Nanobody Side Chains at the Surface of TusB

The surface covered by the nanobody combined a largely nonpolar helical face with neighbouring strands and loops. It belonged to TusB, a sulfurtransferase complex subunit from Methylomonas. All structures and binding outcomes described here were computational predictions, not experimental measurements.

Target sequence: MLHLLSQLPLQAEVFARMAPGDDIVLLDATVCGALRGHQDNRLLQQVMARACQVYAMRDMVEAYGLQAGRLLPGVEPIDYAGLVELTVKHPAIHSWC

Starting nanobody: QVQLVESGGGLVQAGDSLRLSCAASGRTSGTTVTAWFRQAPGKEREFVAAINWSGGNTYYADSVRGRFTISKDNAKNTVNLRMNSLKSEDTAIYYCAALEFPRDSSGRIVGIALYWGQGTQVTVSS

Backbone model:
């Protein structure tokens, strides 16, 4: 399943619904939650430890004035080409508002 | 809702060039990316190239980098794929795809939508 997150703070209940092999894309303000030292880093680390991959939209990271080098290790910046491929890869997509 | 119509496919010989066009009628400012995918007989659909509408950034699969050029015309709502130095392995149905982020009344992203065209056949004979 592909999960889209667009609101902070990140909620543990949402992450509890994610399974191994799921992909997660951070959109809008949620890219800030992947900045090293942010309070929500723990939830991202826990989900990655359960074999989920976390992505942050590169253009949104840059729009918030962040550098990709400051992101939590394991969070991968992704371009729109990669996002399109994720939407093709996953038959089910869920947006967590 | 965006509607996508591909054109420009055909039968060509190896080494030839072709130009594909995607007419993206009904495109709104919410469309962020238009991409080309292709599907060869018996294979999975694969990414070819993409272009971001706002910044014009382009992205290419390694198999086409340096041979294919994606471009856009914002005024005409069209995206073009110029394919040079065609090879038999480029034979496929080429699909245009558009990616949109639906937003609510407060401007928050509430989903993602991927729309597909009908496809145009490209056949490269050796």
């Amino acid at each position: 399943m592909l999960h889209l997150l667009s609101q902070l703070p990140l909620q543990a209940e949402v992450f509890a619904r994610m399974a191994p092999g799921d992909d997660i894309v951070l959109l809008d303000a949620t890219v800030c939650g992947a900045l090293r030292g942010h309070q929500d880093n723990r939830l991202l680390q826990q989900v990655m430890a359960r074999a989920c991959q976390v992505y942050a939209m590169r253009d949104m990271v840059e729009a918030y004035g962040l550098q990709a080098g400051r992101l939590l290790p394991g969070v991968e910046p992704i371009d729109y080409a990669g996002l399109v491929e994720l939407t093709v890869k996953h038959p089910a997509i869920h947006s967590w508002c | 809702q965006v509607q996508l119509v591909e054109s420009g496919g055909g039968l060509v010989q190896a080494g030839d060039s072709l130009r594909l066009s995607c007419a993206a009628s009904g495109r709104t400012s919410g469309t962020t990316v238009t991409a080309w995918f292709r599907q060869a007989p018996g294979k999975e659909r694969e990414f070819v190239a993409a272009i971001n509408w706002s910044g014009g950034n382009t992205y290419y699969a390694d198999s086409v980098r340096g041979r294919f050029t994606i471009s856009k015309d914002n005024a005409k709502n069209t995206v073009n794929l110029r394919m040079n130095s065609l090879k038999s392995e480029d034979t496929a149905i080429y699909y245009c795809a558009a990616l949109e982020f639906p937003r609510d009344s407060s401007g928050r992203i509430v989903g993602i939508a991927l729309y597909w065209g009908q496809g145009t056949q490209v056949t490269v004979s050796s």

Numbering ran sequentially along each chain, with no antibody scheme. The binder's CDR1, CDR2 and framework lay against the helical face, while CDR3 also reached the strands and loops. Each round altered the best design so far, called the template, and was compared with it.

Round 1 put lysine in place of Arg103 and valine in place of Ile109, both in CDR3. Arg103 had formed a salt bridge with target Asp28, while Ile109 had packed on Leu27 and Asp28 and made a backbone hydrogen bond to Ser6. The design ranked lower and was dropped. Lysine found no steady partner and valine only grazed the target, so either shorter side chain may have loosened the loop's hold.

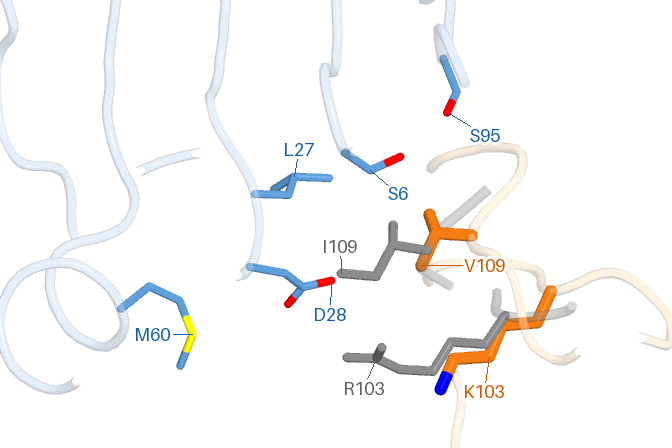
Lysine in place of Arg103 and valine in place of Ile109 near target Ser6, Leu27 and Asp28, with old side chains gray, new ones orange and target residues blue. Dashes in these pictures mark polar contacts in a single prediction; the discussion ignores those that don't recur across predictions.

Round 2 tried isoleucine in place of Thr31, a CDR1 residue without steady contact, and glutamate in place of Asn52, which had brushed target Asp59 and Tyr80 from CDR2. This better predicted binder became the template. Ile31 stayed off the target, whereas Glu52 packed on Tyr80, perhaps through its longer reach.

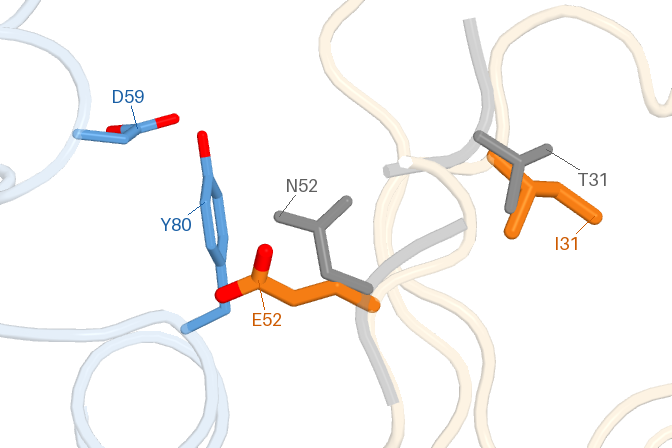
Isoleucine in place of Thr31 and glutamate in place of Asn52, with target Asp59 and Tyr80.

Round 3 combined aspartate in place of Glu52, which lay on target Tyr80, with leucine in place of Arg108, a CDR3 residue then skimming Gln7 and Asp28. It scored far below the template and was discarded. Asp52 still met Tyr80 and Leu108 packed on Gln7, but binder Leu99 lost Val84 and binder Phe101 lost Tyr80. The nonpolar centre may have shifted through either change.

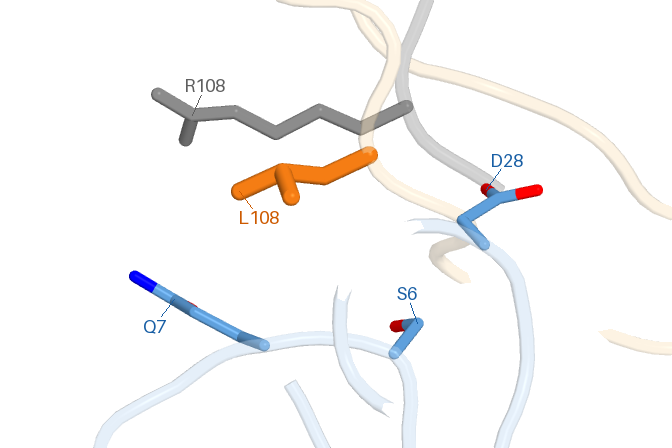
Leucine in place of Arg108, with target Ser6, Gln7 and Asp28.

Round 4 tested only phenylalanine in place of Arg108, still in light contact with target Gln7 and Asp28. The change was expected to reduce affinity, and arginine stayed. The ring merely grazed Gln7, suggesting that this polar edge suited a flexible, charged hydrogen-bond donor better.

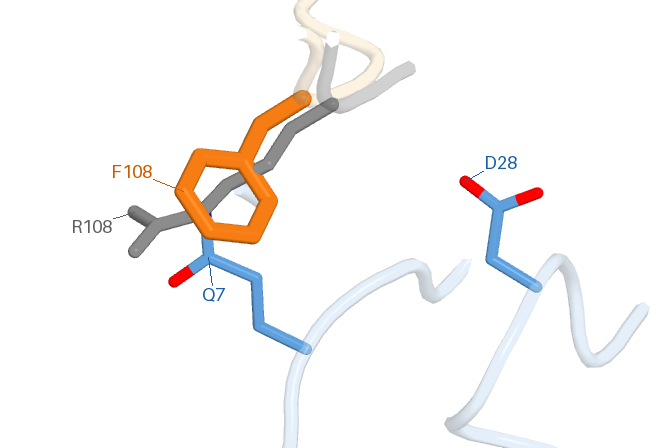
Phenylalanine in place of Arg108, beside target Gln7 and Asp28.

Round 5 brought serine in place of Thr34, proline in place of Thr58 and histidine in place of Ala113, one in each CDR. None of the old residues had steadily touched the target. The design ranked higher, and all three changes were carried forward. The new residues made no steady contact either, leaving the gain unexplained.

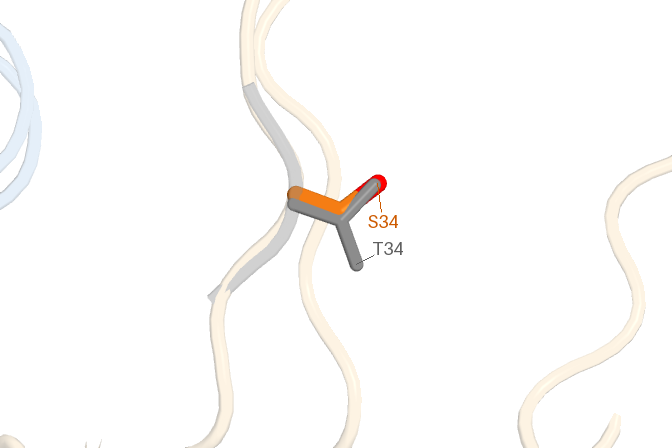
Serine in place of Thr34, with no target residue close enough to draw.

Round 6 restored asparagine in place of Glu52, which had rested on target Tyr80. The result was predicted to bind far worse and was set aside. Asparagine also packed on Tyr80, so the contacts did not account for the drop. This single change pointed to glutamate's part in round 2. Since the aspartate design had also fallen, length may have mattered more than charge alone.

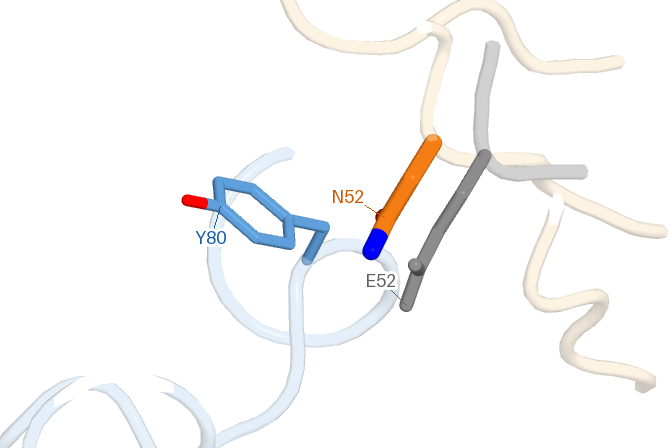
Asparagine in place of Glu52, against target Tyr80.

Round 7 used tyrosine in place of Arg108, by now packed on target Gln7, and histidine in place of Gly111, a CDR3 residue lightly touching Leu4 and Ser95. It scored below the template, which stood. Tyr108 kept Gln7, but His111 had no steady contact. Despite new packing farther along the helix, binder Ile109 lost its hydrogen bond to Ser6 and Phe101 left Leu27 and Tyr80, suggesting a displaced CDR3.

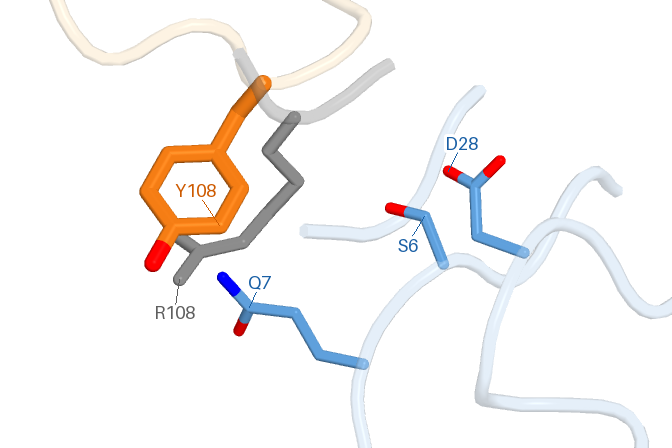
Tyrosine in place of Arg108, with target Ser6, Gln7 and Asp28.

Round 8 introduced valine in place of Thr32, a CDR1 residue packed on target Tyr80. The change was expected to enhance affinity and entered the template. Valine kept that contact, and binder Leu99 gained Thr87. Exchanging a hydroxyl for a methyl probably gave the aromatic ring a more hydrophobic partner of much the same size.

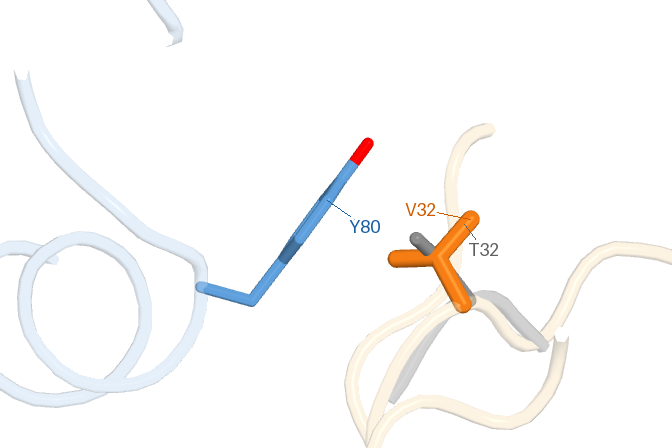
Valine in place of Thr32, against target Tyr80.

Round 9 put serine in place of Phe101 and methionine in place of Leu114, both in CDR3. Phe101 had packed on target Leu27, Met60, Tyr80 and Leu83, and Leu114 on Thr87. The design ranked far lower and was abandoned. Serine held no steady contact, methionine lay on Val84, and binder Ile112 lost Thr87 and Ile93. Emptying a hydrophobic pocket was the likeliest cause, though methionine may have contributed.

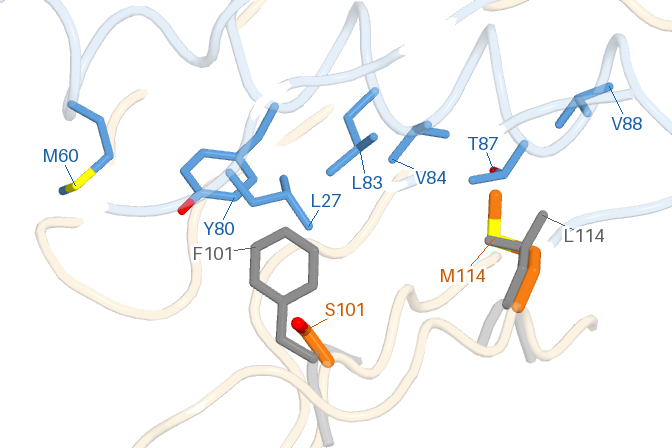
Serine in place of Phe101 and methionine in place of Leu114, among target Leu27, Met60, Tyr80, Leu83, Val84 and Thr87.

Round 10 paired arginine in place of Tyr59, which lay on target Asp79 and Ala81 from CDR2, with valine in place of Leu114, which lay on Thr87. The design scored about level with the template and was not adopted. Both kept those partners, and Arg59 added salt bridges to Asp79 and Glu85. Exposed salt bridges often yield little, and packing lost elsewhere on target Val84 and Thr87 may have offset any benefit.

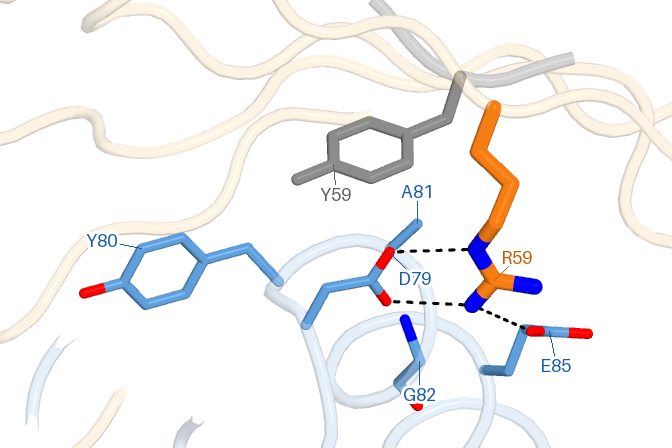
Arginine in place of Tyr59, near target Asp79, Ala81 and Glu85.

Round 11 tried valine in place of Pro102, a CDR3 residue without steady contact, and tyrosine in place of Arg103, by then only brushing target Asp28. The design was predicted to bind better and became the template. Neither new residue steadily touched the target, although binder Arg108 gained Ser6 and Phe101 lost Leu27. The loop may have settled differently, and the starting salt bridge at position 103 appeared dispensable.

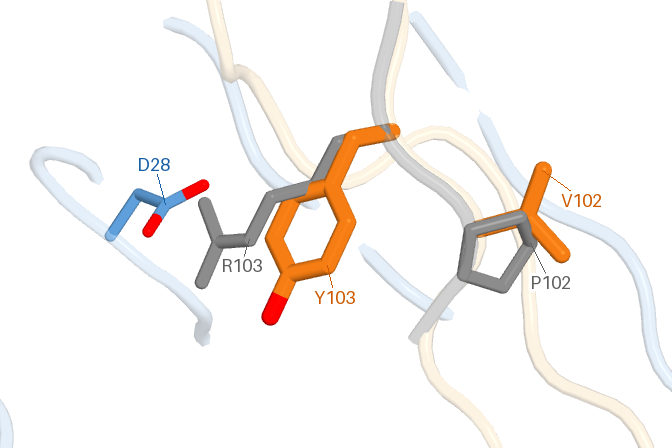
Valine in place of Pro102 and tyrosine in place of Arg103, with target Asp28.

Round 12 took leucine in place of Arg108 and glutamine in place of Gly111. Arginine had packed on target Ser6 and Gln7 and hydrogen-bonded to Gln7, while glycine had skimmed Leu4 and Ser95. A poorer predicted binder resulted, and the template remained. Leucine preserved the packing but could not supply that hydrogen bond. Glutamine only grazed Ser95, and binder Phe101 lost Met60, so added bulk at position 111 may also have disturbed the loop.

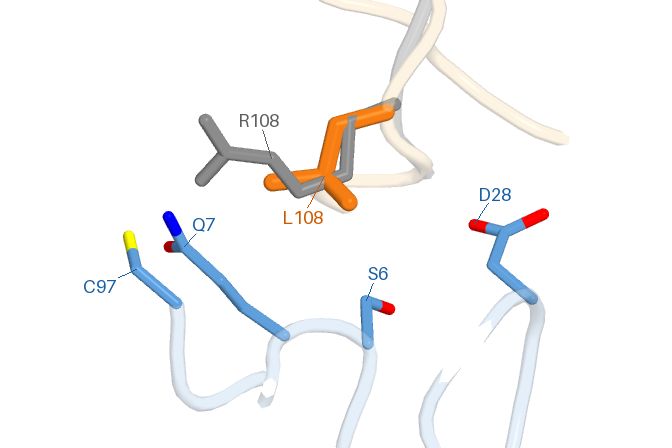
Leucine in place of Arg108, with target Ser6, Gln7, Asp28 and Cys97.

Round 13 combined aspartate in place of Ala35, aspartate in place of Glu52 and valine in place of Gly111. Ala35 had brushed target Val84 from CDR1, Glu52 had packed on Tyr80, and Gly111 had skimmed Leu4 and Ser95. The design scored far below the template and was dropped. No reliable binding arrangement emerged. A charge beside nonpolar Val84, shorter reach at 52 or crowding at 111 could each have contributed.

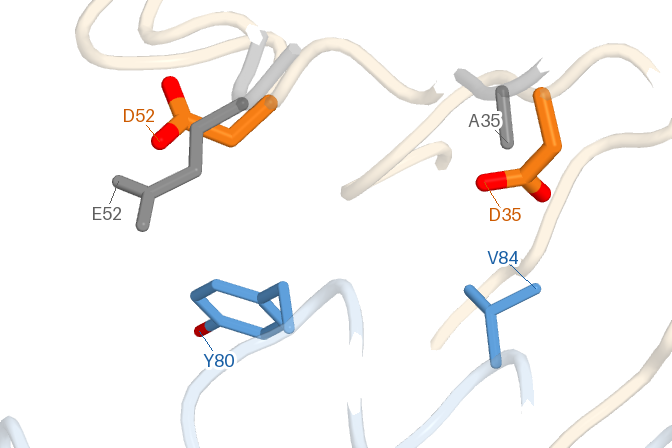
Aspartate in place of both Ala35 and Glu52, with target Tyr80 and Val84.

Round 14 tested threonine in place of Tyr59, which had covered target Asp79 and Ala81. Predicted affinity was essentially unchanged, and tyrosine stayed. Threonine retained only Ala81, and binder Leu114 lost Val88. Together with the arginine result, this suggested a tolerant position.

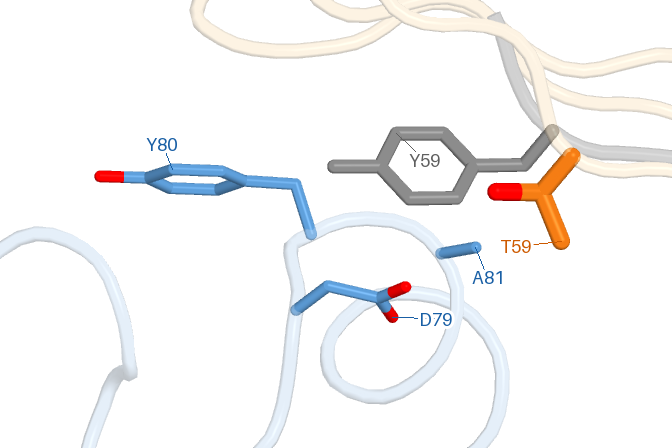
Threonine in place of Tyr59, near target Asp79, Tyr80 and Ala81.

Round 15 put isoleucine in place of Val33, valine in place of Leu99 and asparagine in place of Phe101. From CDR1, Val33 had packed on target Tyr80 and Val84. From CDR3, Leu99 had covered Leu83, Val84 and Thr87, and Phe101 had covered Met60, Tyr80 and Leu83. The design ranked far lower and was discarded. The model could not place it confidently. As in round 9, a small polar residue had replaced the ring, a plausible cause that could not be separated from the other changes.

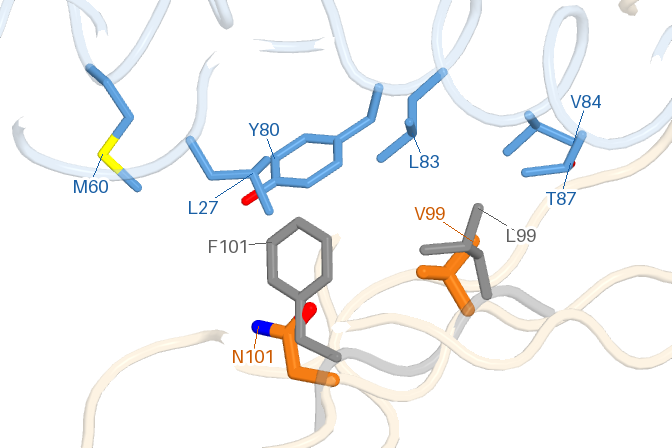
Valine in place of Leu99 and asparagine in place of Phe101, among target Met60, Tyr80, Leu83, Val84 and Thr87.

Round 16 brought tryptophan in place of Val32 and isoleucine in place of Val33. Both valines had packed on target Tyr80, and Val33 also on Val84. This was a far poorer predicted binder and was not kept. The larger residues retained those contacts, but binder Ala50 lost Ala81, Phe101 lost Met60 and Ile112 lost Ile93. Extra bulk in CDR1 may have pushed the nanobody out of position.

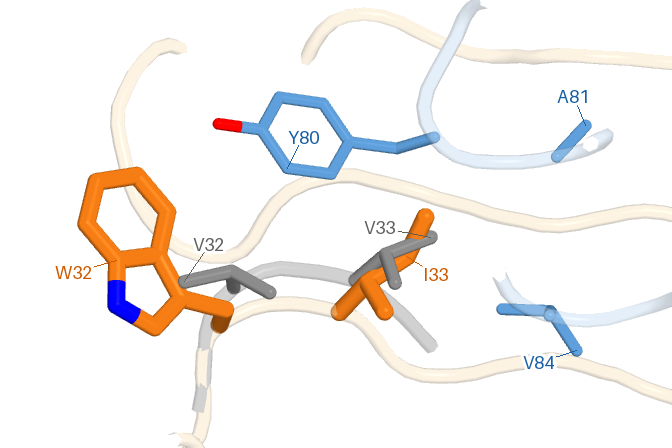
Tryptophan in place of Val32 and isoleucine in place of Val33, with target Tyr80, Ala81 and Val84.

The best design was the template from round 11, which ranked far higher than the start and had a confidently predicted interface. It carried Ile31, Val32, Ser34, Glu52, Pro58, Val102, Tyr103 and His113.

Final nanobody: QVQLVESGGGLVQAGDSLRLSCAASGRTSGIVVSAWFRQAPGKEREFVAAIEWSGGNPYYADSVRGRFTISKDNAKNTVNLRMNSLKSEDTAIYYCAALEFVYDSSGRIVGIHLYWGQGTQVTVSS

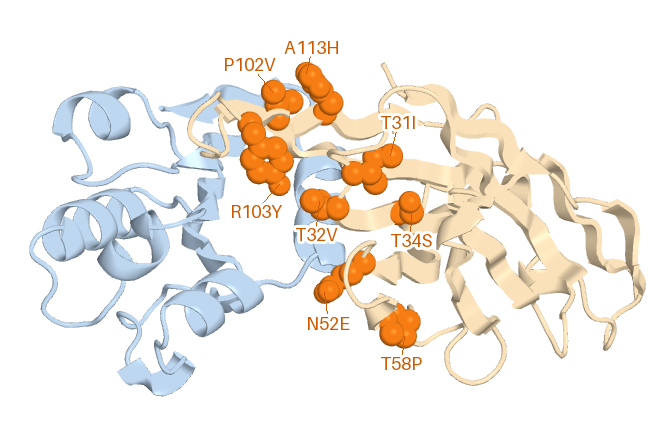
The whole final complex, with the target pale blue, the binder pale orange and side chains differing from the start as orange spheres.

Overall, the predictions favored close nonpolar packing on the target helix from Tyr80 to Val88. Tyr80 was best served by compact valines at binder positions 32 and 33, glutamate at 52 and a large hydrophobic ring at 101. Binder Leu99, Ile112 and Leu114 continued the cover along the helix, joined by framework Phe37, Phe47 and Trp116, which were never varied. At the polar edge, the predictions favored Arg108 against target Gln7, with binder Ile109 and Val110 making backbone hydrogen bonds to target Ser6, Asp28 and Ser95.

Binder position 59 tolerated varied chemistry, and its added salt bridges brought no net predicted gain. The predictions argued against shortening Glu52 or putting an aromatic or aliphatic residue at 108. On evidence from combined changes only, they also disfavored small polar residues at 101, extra bulk at 32 and 33, and side chains in place of Gly111.